# Exploring an antibody interface with a TNase-like protein, one replacement at a time

The target is a TNase-like domain-containing protein from the DPANN group, possibly just one domain of it: MRRKVKRVLDKDTFETYTKVNGSNFVRIDGMHGAELNTALGRKQRDQMKRKIQGKIVTVQPIGRSYGRVVAKVRHKRRLLR

The starting binder is an antibody Fv: VH: EVQLVESGGGLVQPGGSLRLSCAASGFSVSDRAMHWVRQAPGKGLEWVAGIRLSKGTTYYADSVKGRFTISADTSKNTAYLQMNSLRAEDTAVYYCARQVDDDIYTLDYWGQGTLVTVSS VL: DIQMTQSPSSLSASVGDRVTITCRASQDVGYKLAWYQQKPGKAPKLLISWGFKLESGVPSRFSGSGSGTDFTLTISSLQPEDFATYYCQQAYSPRITFGQGTKVEIK

Predicted starting complex, target first:
């Protein structure tokens, strides 16, 4: 499903305008091993914000975690990881 | 139903030791990071220690590092805080708390706390 | 470590008042900010995660806003059960830190 990104909350988490399976809150699957120190985490968040905030992404839900939909996410047909 | 029940608090002399337990139910302690947060009488919240068993990681506040050890036992579904070389300033209610997930250090469930009094 | 400063330290308010509490982080924590409510003799209760996301069962009169370093907790119409101490917590770093607390008292 296609969704417009309202705001990027973290390198792997964003909010949508339209719900995905009952939640506006999407966690990008496959980014667990990218957690780094606090400074690099901020840089990665800012890079993701520049890439997808205000843009349309393809969201393929695979599960849930705490009111976040866990999904495979594509931007310009490329899997975000 | 998620529940956390602390035990092991009591009165202890300075320099003494005490072991706190946090019995968890409704989830496995191997699936979530667990934390100890303390509150001295009339004071605010102070984080003490955290553990993520699946990653083999522990973290400590500077005020307790070298004296306190956090651990967990999956067979008993229990987290522990071993407190050594206790000082008067360690007097507090000790809460255990569960972290929501690995992406954010928010604490969604707390126990009712156990009182530790360090006094001559 | 990331220092968290709350303002005010205490306030007096009446039932029905709009209450605003602020929290400042010493560095950018993005949206990784939580708010807790604590009543005397009780454990803290999570109200808000991710700076704005209301936890299940928390009344809609509570709201959170902000990102980066400046955050606000608002109670739109104070109720008798809302007299408590409120804490912010940065949830960005594994070395968790709390604000010093804001005591909300009856006027």
């Amino acid at each position: 499903m296609r969704r417009k990104v309202k705001r990027v909350l973290d390198k792997d988490t964003f909010e949508t305008y339209t719900k995905v399976n009952g939640s506006n809150f999407v966690r990008i699957d496959g980014m667990h091993g990218a957690e780094l120190n606090t400074a690099l985490g901020r840089k990665q968040r800012d890079q993701m914000k520049r890439k997808i905030q205000g843009k349309i992404v393809t969201v393929q839900p695979i599960g849930r975690s705490y009111g976040r939909v866990v999904a495979k996410v594509r931007h310009k047909r490329r899997l975000l990881r | 139903e998620v529940q956390l029940v602390e035990s092991g608090g009591g009165l202890v002399q300075p320099g003494g030791s005490l072991r706190l337990s946090c019995a968890a139910s409704g989830f496995s302690v191997s699936d979530r990071a667990m934390h100890w947060v303390r509150q001295a009488p009339g004071k605010g919240l102070e984080w003490v220690a955290g553990i993520r068993l699946s990653k083999g990681t522990t973290y400590y506040a500077d005020s307790v590092k070298g004296r306190f050890t956090i651990s967990a036992d999956t067979s008993k579904n229990t987290a522990y805080l071993q407190m050594n070389s206790l000082r008067a300033e360690d007097t507090a209610v000790y809460y255990c708390a569960r972290q929501v997930d690995d992406d954010i250090y928010t604490l969604d469930y707390w126990g009712q706390g156990t009182l530790v009094t360090v006094s001559s | 470590d990331i220092q968290m400063t709350q303002s005010p330290s205490s306030l007096s308010a009446s039932v029905g008042d709009r209450v605003t509490i602020t929290c400042r982080a010493s560095q950018d924590v993005g949206y990784k900010l939580a708010w807790y409510q604590q009543k005397p003799g009780k454990a803290p209760k999570l109200l808000i995660s991710w700076g704005f996301k209301l936890e299940s069962g928390v009344p809609s009169r509570f709201s959170g806003s902000g990102s980066g370093t400046d955050f606000t907790l608002t109670i739109s119409s104070l109720q008798p059960e809302d007299f408590a101490t409120y804490y912010c917590q940065q949830a960005y770093s594994p070395r968790i830190t709390f604000g010093q607390g804001t005591k909300v008292e009856i006027k």

The target site spans strands bearing Arg7, Leu9, Asp10, Phe25, Arg27 and Arg68, loops bearing Ala34, Leu36 and Tyr66, and a helical patch with Thr38, Arg42 and Arg45. All structures and binding outcomes here are computed, and none has been tested experimentally.

Binder residues are marked HC (heavy chain) or LC (light chain), and unmarked residues are the target's. Numbering is sequential along each chain. Each step changes the parent sequence, meaning the best design so far.

## Step 1: LC Asp28 to Asn

LC Asp28, in CDR-L1, forms a salt bridge with Arg45, rests against Arg42 and hydrogen-bonds to it through its own backbone. True or false: Asn here strengthens binding.

Result: False; predicted binding gets weaker. Asn keeps the Arg42 contacts but loses the salt bridge, suggesting that negative charge matters beside this basic helix.

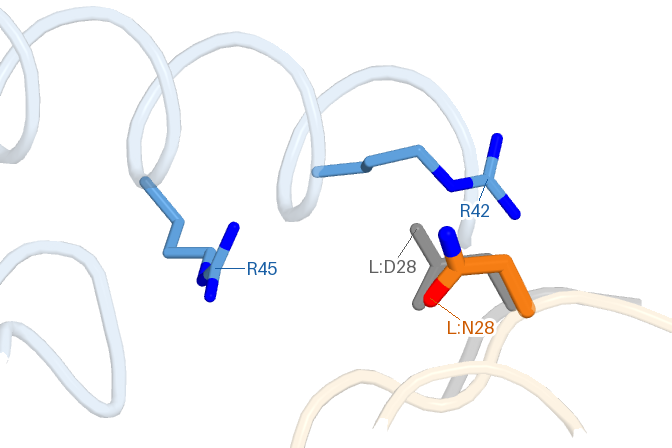
LC Asp28 to Asn near Arg42 and Arg45, with the old side chain gray, the new one orange and target residues blue. In every panel, a dashed line is a polar contact in that particular model; the text counts only contacts that most of the models share.

## Step 2: LC Trp50 to Met

LC Trp50, in CDR-L2, lies across Leu9, Asp10, Thr13 and Phe25. Is Met a good idea or a bad idea for binding?

Result: Bad idea; modelled binding drops. Met keeps Phe25 and reaches Tyr66 but leaves Leu9, Asp10 and Thr13. A slim chain probably cannot cover the strands as the broad ring does.

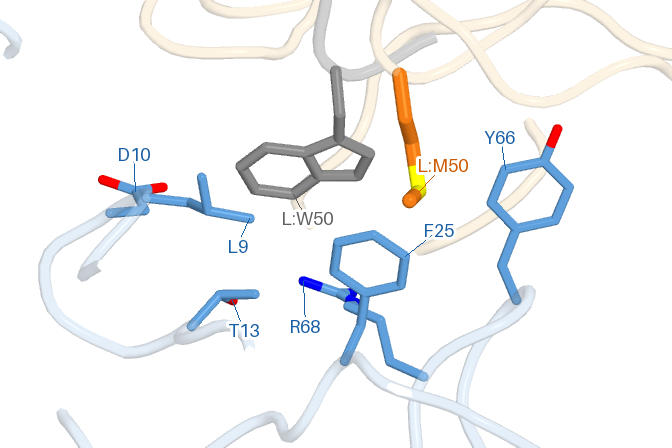
LC Trp50 to Met, with Leu9, Asp10, Thr13, Phe25 and Tyr66.

## Step 3: LC Ser93 to His

LC Ser93, in CDR-L3, only grazes Thr38. With His there, would the binder lose grip?

Result: Yes, its predicted grip would loosen. His merely brushes Asn37, while neighboring LC Tyr92 trades its hydrogen bond to the Arg42 backbone for one to the side chain. These small shifts do not clearly explain the loss.

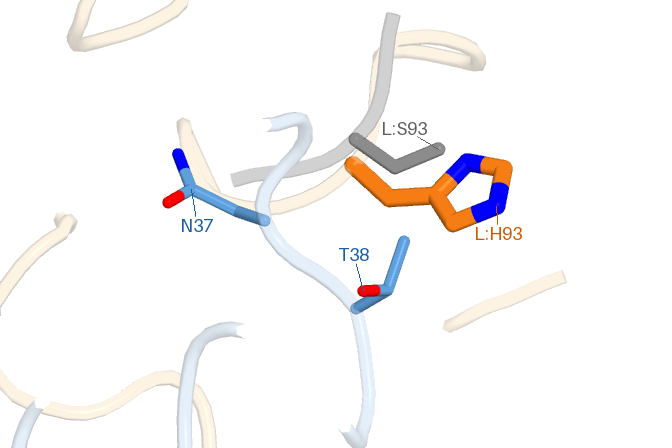
LC Ser93 to His, beside Asn37 and Thr38.

## Step 4: LC Gly30 to Arg

LC Gly30, in CDR-L1, makes faint contact with Arg45. Which binds more strongly, the Arg variant or the parent sequence?

Result: The parent sequence, by a wide predicted margin. Arg bridges to Asp10 and leans on Arg42, but LC Asp28 loses its Arg45 salt bridge and its hydrogen bond to Arg42. The added bulk seems to unsettle the neighboring contacts.

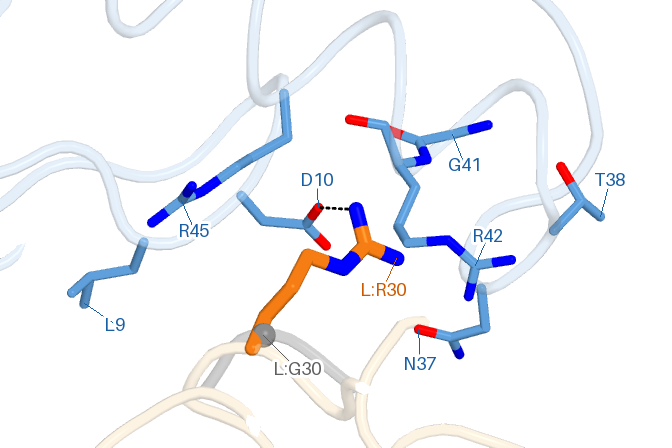
LC Gly30 to Arg, with Asp10, Arg42 and Arg45.

## Step 5: LC Phe52 to Ile

LC Phe52, in CDR-L2, sits against Arg7 and Leu9. True or false: Ile here strengthens binding.

Result: False; computed binding is essentially unchanged, and the parent sequence stays. Ile keeps Arg7 and exchanges Leu9 for Phe25. LC Asp28 and LC Tyr92 lose polar links to the helix, so the contacts do not fully account for the tie.

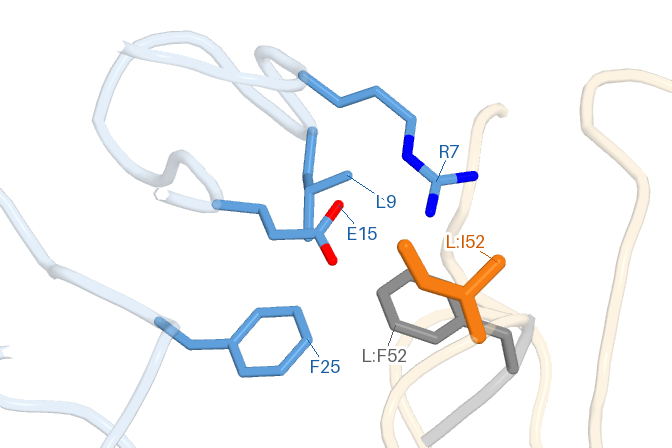
LC Phe52 to Ile, among Arg7, Leu9, Glu15 and Phe25.

## Step 6: LC Gln27 to Glu

LC Gln27, in CDR-L1, just skims Thr38 and Arg42. Glu here: good idea or bad idea?

Result: Good idea; predicted affinity rises, and the replacement is carried forward. Glu forms a salt bridge with Arg42, and HC Tyr59 gains contact with Leu36. Adding negative charge without bulk likely suits the arginines of this helix.

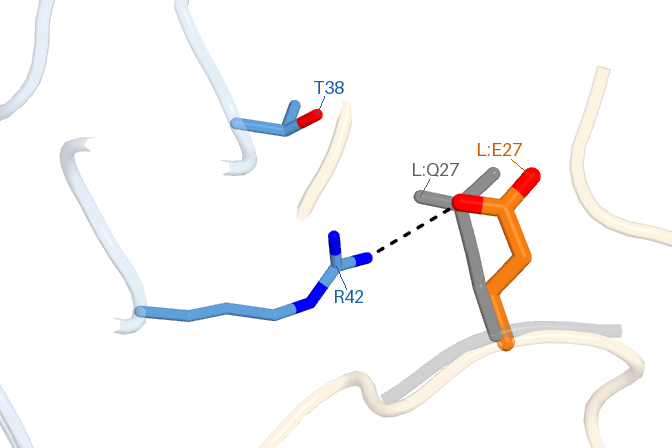
LC Gln27 to Glu, next to Thr38 and Arg42.

## Step 7: LC Lys53 to Arg

LC Lys53, in CDR-L2, rests on Phe25. Would the Arg variant lose grip on the target?

Result: No, its modelled grip would tighten, and LC Arg53 joins the parent sequence. Arg keeps Phe25 and adds hydrogen bonds to Ser23 and the Gly67 backbone. Since the charge is unchanged, the gain plausibly comes from the reach and hydrogen-bond donors of its guanidinium group.

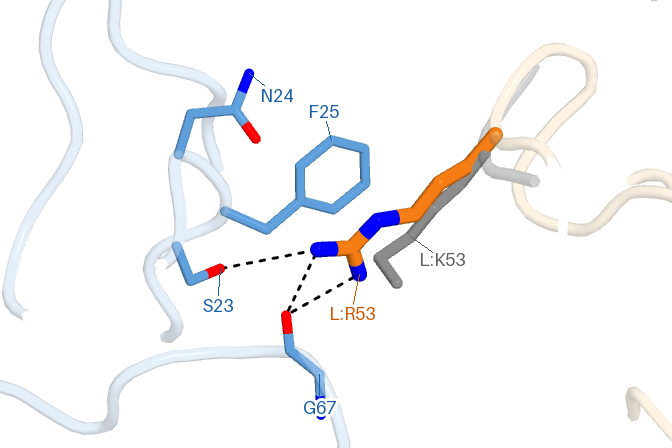
LC Lys53 to Arg, with Ser23, Phe25 and Gly67.

## Step 8: LC Gly30 to Tyr

LC Gly30 still has only its light touch on Arg45. Rank the Tyr variant against the parent sequence: which binds more strongly?

Result: The parent sequence is predicted to bind more strongly. Tyr contacts Leu36, Arg42 and Arg45, but Arg42 loses its salt bridge with LC Glu27 and its hydrogen bond with LC Asp28. Again, a large side chain appears to gain contacts at its neighbors' expense.

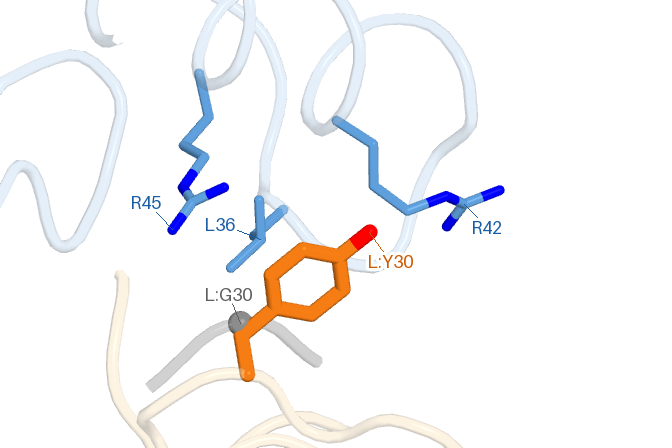
LC Gly30 to Tyr, with Leu36, Arg42 and Arg45.

## Step 9: LC Phe52 to Leu

In the current parent sequence, LC Phe52 touches Arg7, Leu9, Glu15 and Phe25. True or false: Leu here strengthens binding.

Result: False; binding is expected to weaken. Leu retains only Arg7 and Phe25, and LC Arg53 loses its bond to Ser23. Ile also gave up Leu9 yet tied, in an earlier background, so side-chain shape or context may matter more than the ring itself.

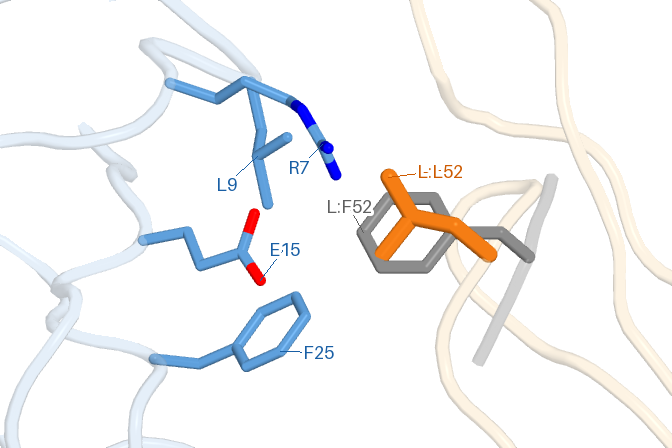
LC Phe52 to Leu, among Arg7, Leu9, Glu15 and Phe25.

## Step 10: LC Arg53 to Tyr

LC Arg53 lies against Phe25 and hydrogen-bonds to Ser23 and the Gly67 backbone. Is Tyr a good idea or a bad one?

Result: Bad idea; predicted binding drops sharply. Tyr settles against Tyr66 and Gly67, giving up Phe25 and the hydrogen bonds. Ring contact is apparently a poor substitute for a long, positively charged donor.

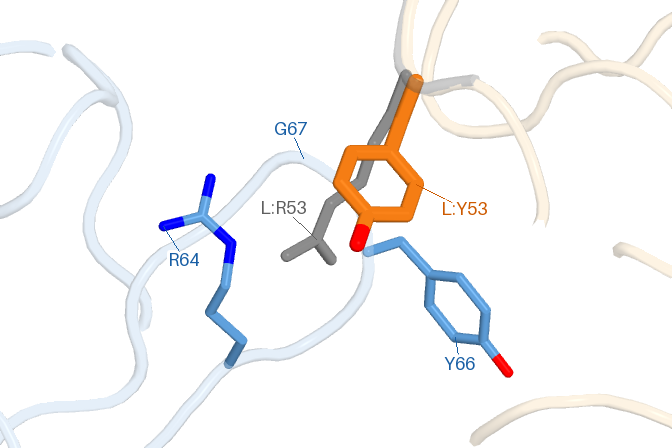
LC Arg53 to Tyr near Arg64, Tyr66 and Gly67, with the parent laid onto the variant's pose.

## Step 11: HC Asp103 to Tyr

HC Asp103, in CDR-H3, forms salt bridges with Arg27 and Arg68 but sits near the like charges of Asp10 and Asp12. Would the Tyr variant lose grip?

Result: Yes, its computed grip would loosen greatly. Tyr touches and hydrogen-bonds to Arg27, but the salt bridges vanish, as does the one from HC Asp101 to Arg27. Pairing with these arginines seems worth far more than relieving the repulsion.

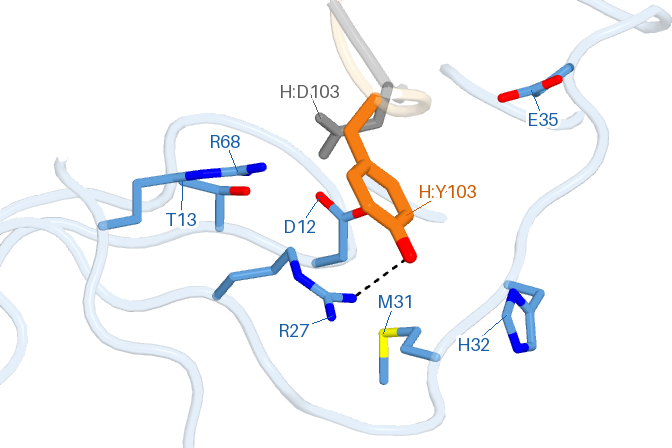
HC Asp103 to Tyr, with Asp12, Arg27 and Arg68.

## Step 12: LC Gly30 to Trp

LC Gly30 has no side chain and hardly meets Arg45. Which holds the target more strongly, the Trp variant or the parent sequence?

Result: The parent sequence is predicted to be far stronger. Trp hydrogen-bonds to the Val8 backbone and contacts Leu9, Arg45 and Lys49, yet LC Glu27 loses its Arg42 salt bridge and LC Asp28 no longer rests on Arg42. As with Arg and Tyr, bulk likely disturbs the loop's fit to the helix.

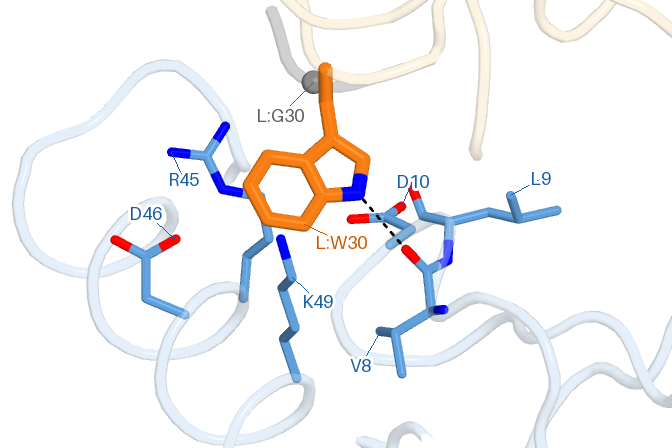
LC Gly30 to Trp, with Val8, Leu9, Arg45 and Lys49.

## Step 13: LC Tyr31 to Met

LC Tyr31, in CDR-L1, lies against Arg7 and Leu9. True or false: Met here strengthens binding.

Result: False; modelled binding weakens. Met holds Leu9 but loses Arg7. A flat aromatic ring is probably better at spanning a leucine and an arginine together.

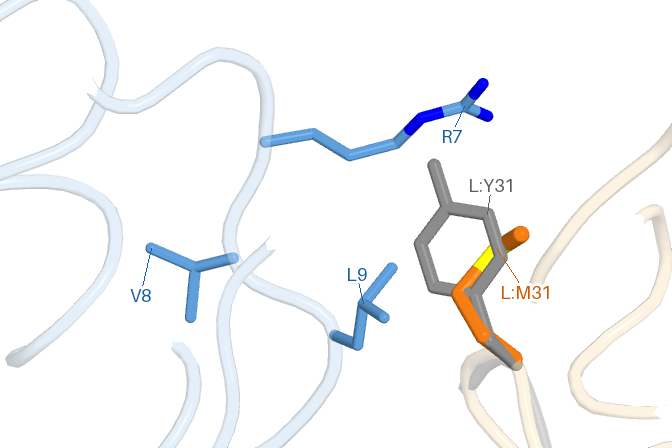
LC Tyr31 to Met, beside Arg7, Val8 and Leu9.

## Step 14: LC Arg53 to Ala

LC Arg53 links Ser23, Phe25 and the Gly67 backbone. Trimming it to Ala: good idea or bad idea?

Result: Bad idea; predicted binding falls steeply. The variant cannot be placed reliably on the target, so its contacts are unknown. Presumably a methyl group can neither reach Phe25 nor replace the hydrogen bonds.

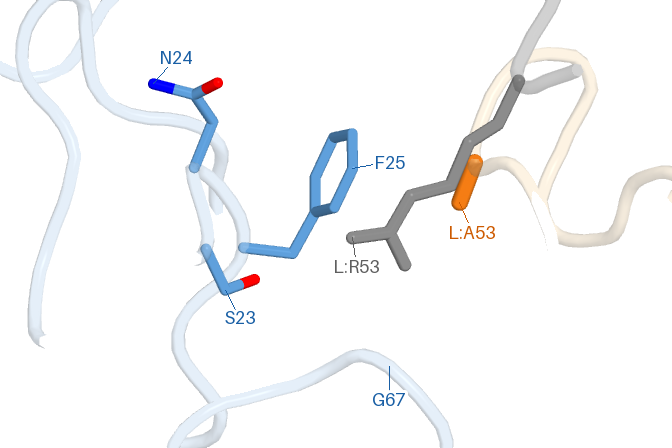
LC Arg53 to Ala, with Ser23, Phe25 and Gly67.

## Step 15: LC Tyr31 to Ser

The ring of LC Tyr31 covers Arg7 and Leu9. With Ser in its place, would the binder lose grip?

Result: Yes, its grip is expected to loosen considerably. Like Met, Ser touches only Leu9. Being small and polar, it buries less nonpolar surface, which may explain the larger loss.

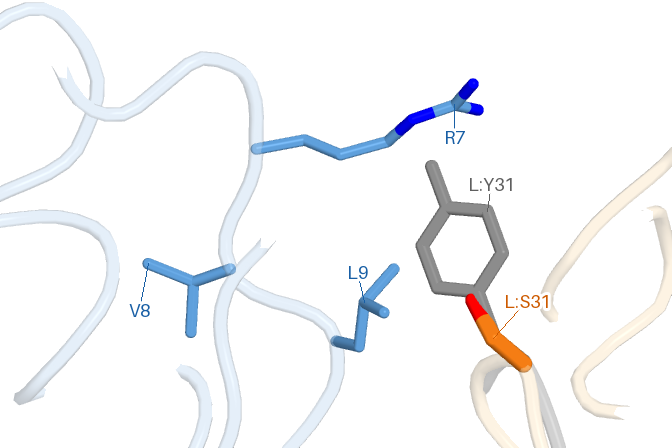
LC Tyr31 to Ser, beside Arg7, Val8 and Leu9.

## Step 16: LC Tyr31 to Asp

LC Tyr31 meets both charged Arg7 and nonpolar Leu9. Rank the Asp variant against the parent sequence: which binds more strongly?

Result: The parent sequence, by a large computed margin. No trustworthy binding arrangement emerges for the variant. Although Arg7 is nearby, a short, charged side chain is likely a poor cover for Leu9.

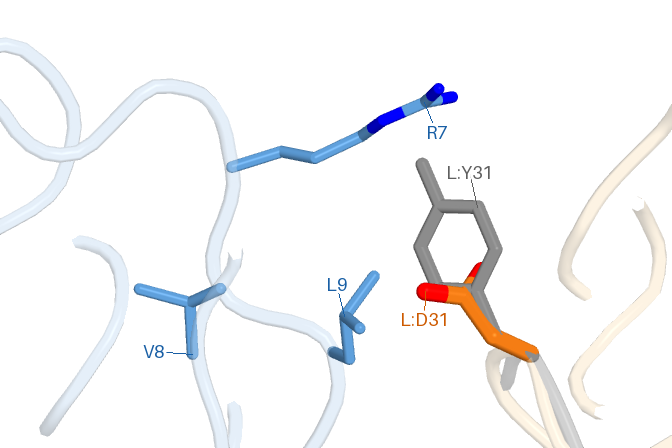
LC Tyr31 to Asp near Arg7, Val8 and Leu9, with the variant laid onto the parent's pose.

## Step 17: LC Pro94 to Arg

LC Pro94, in CDR-L3, lightly brushes Glu35 and Leu36. True or false: Arg here strengthens binding.

Result: True, predicted binding improves, and the replacement is kept. Arg lies against Leu36, with no salt bridge to Glu35. CDR-H3 contacts also shift: HC Asp102 gains a backbone hydrogen bond with Ala34, while HC Asp101 loses its links to Arg27 and Ser65. The benefit may come from the long side chain, from this rearrangement or from both.

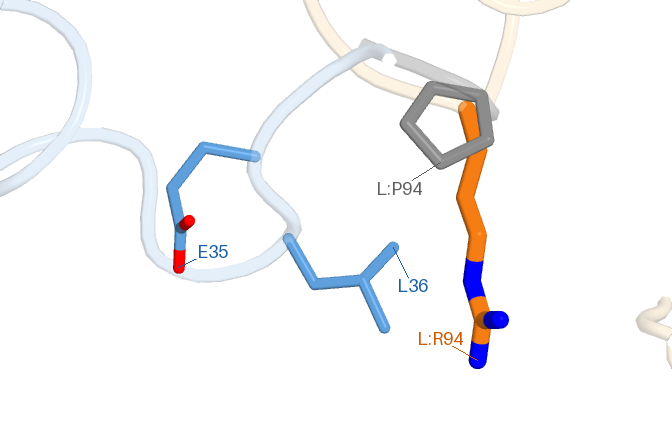
LC Pro94 to Arg, next to Glu35 and Leu36.

## Step 18: HC Asp102 to Tyr

HC Asp102, in CDR-H3, makes a backbone-to-backbone hydrogen bond with Ala34. Is Tyr a good idea or a bad idea?

Result: Bad idea; modelled binding drops. Tyr only grazes Arg27, and the Ala34 bond disappears, along with the salt bridge from HC Asp103 to Arg27. The ring probably shifts the loop, showing how a backbone contact can depend on a side chain.

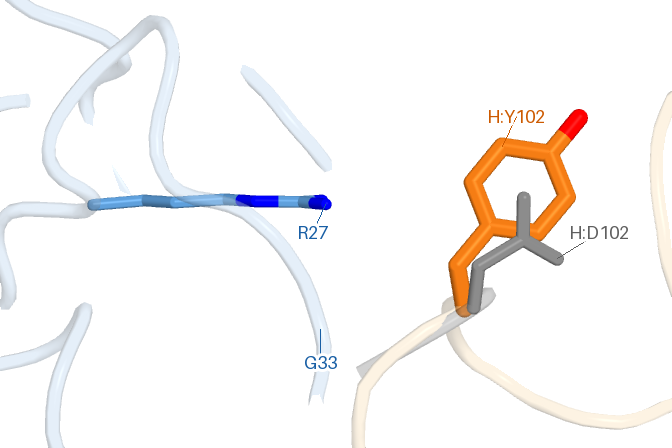
HC Asp102 to Tyr, with Arg27 and Gly33.

## What this target wants from a binder

The best design combines LC Gln27 to Glu, LC Lys53 to Arg and LC Pro94 to Arg. It is predicted to bind far better than the start, with a confidently modelled interface.

Its sequence is: VH: EVQLVESGGGLVQPGGSLRLSCAASGFSVSDRAMHWVRQAPGKGLEWVAGIRLSKGTTYYADSVKGRFTISADTSKNTAYLQMNSLRAEDTAVYYCARQVDDDIYTLDYWGQGTLVTVSS VL: DIQMTQSPSSLSASVGDRVTITCRASEDVGYKLAWYQQKPGKAPKLLISWGFRLESGVPSRFSGSGSGTDFTLTISSLQPEDFATYYCQQAYSRRITFGQGTKVEIK

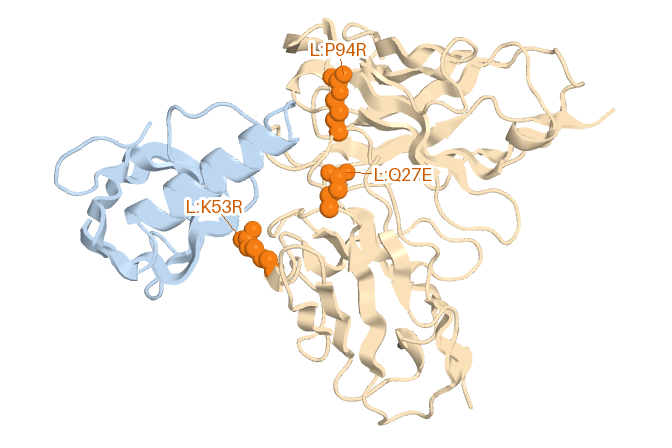
The final complex, with the target pale blue, the binder pale orange and side chains that differ from the start as orange spheres.

The predictions favor acidic side chains facing the target's arginines: LC Glu27 and LC Asp28 at Arg42 and Arg45, and HC Asp103 at Arg27 and Arg68. They also favor keeping HC Asp102, whose backbone meets Ala34.

Over the strand surface around Leu9, they favor aromatic rings at LC 31 and LC 50. LC 52 is less clear-cut, since Ile matches Phe while Leu, in a later background, falls short. Arg is preferred at LC 53, where it touches Phe25 and finally bonds to the Tyr66 and Gly67 backbone, and at LC 94, against Leu36. LC Lys32 at Asp10, LC Tyr92 on the helix and HC Asp101 at Arg68 also contribute contacts, though none is tested by replacement.

The predictions argue against removing the paired charges, shrinking LC Tyr31 or LC Trp50, putting His at LC 93, or filling LC Gly30 with a large side chain. New contacts tend not to pay when they displace the ones their neighbors already make.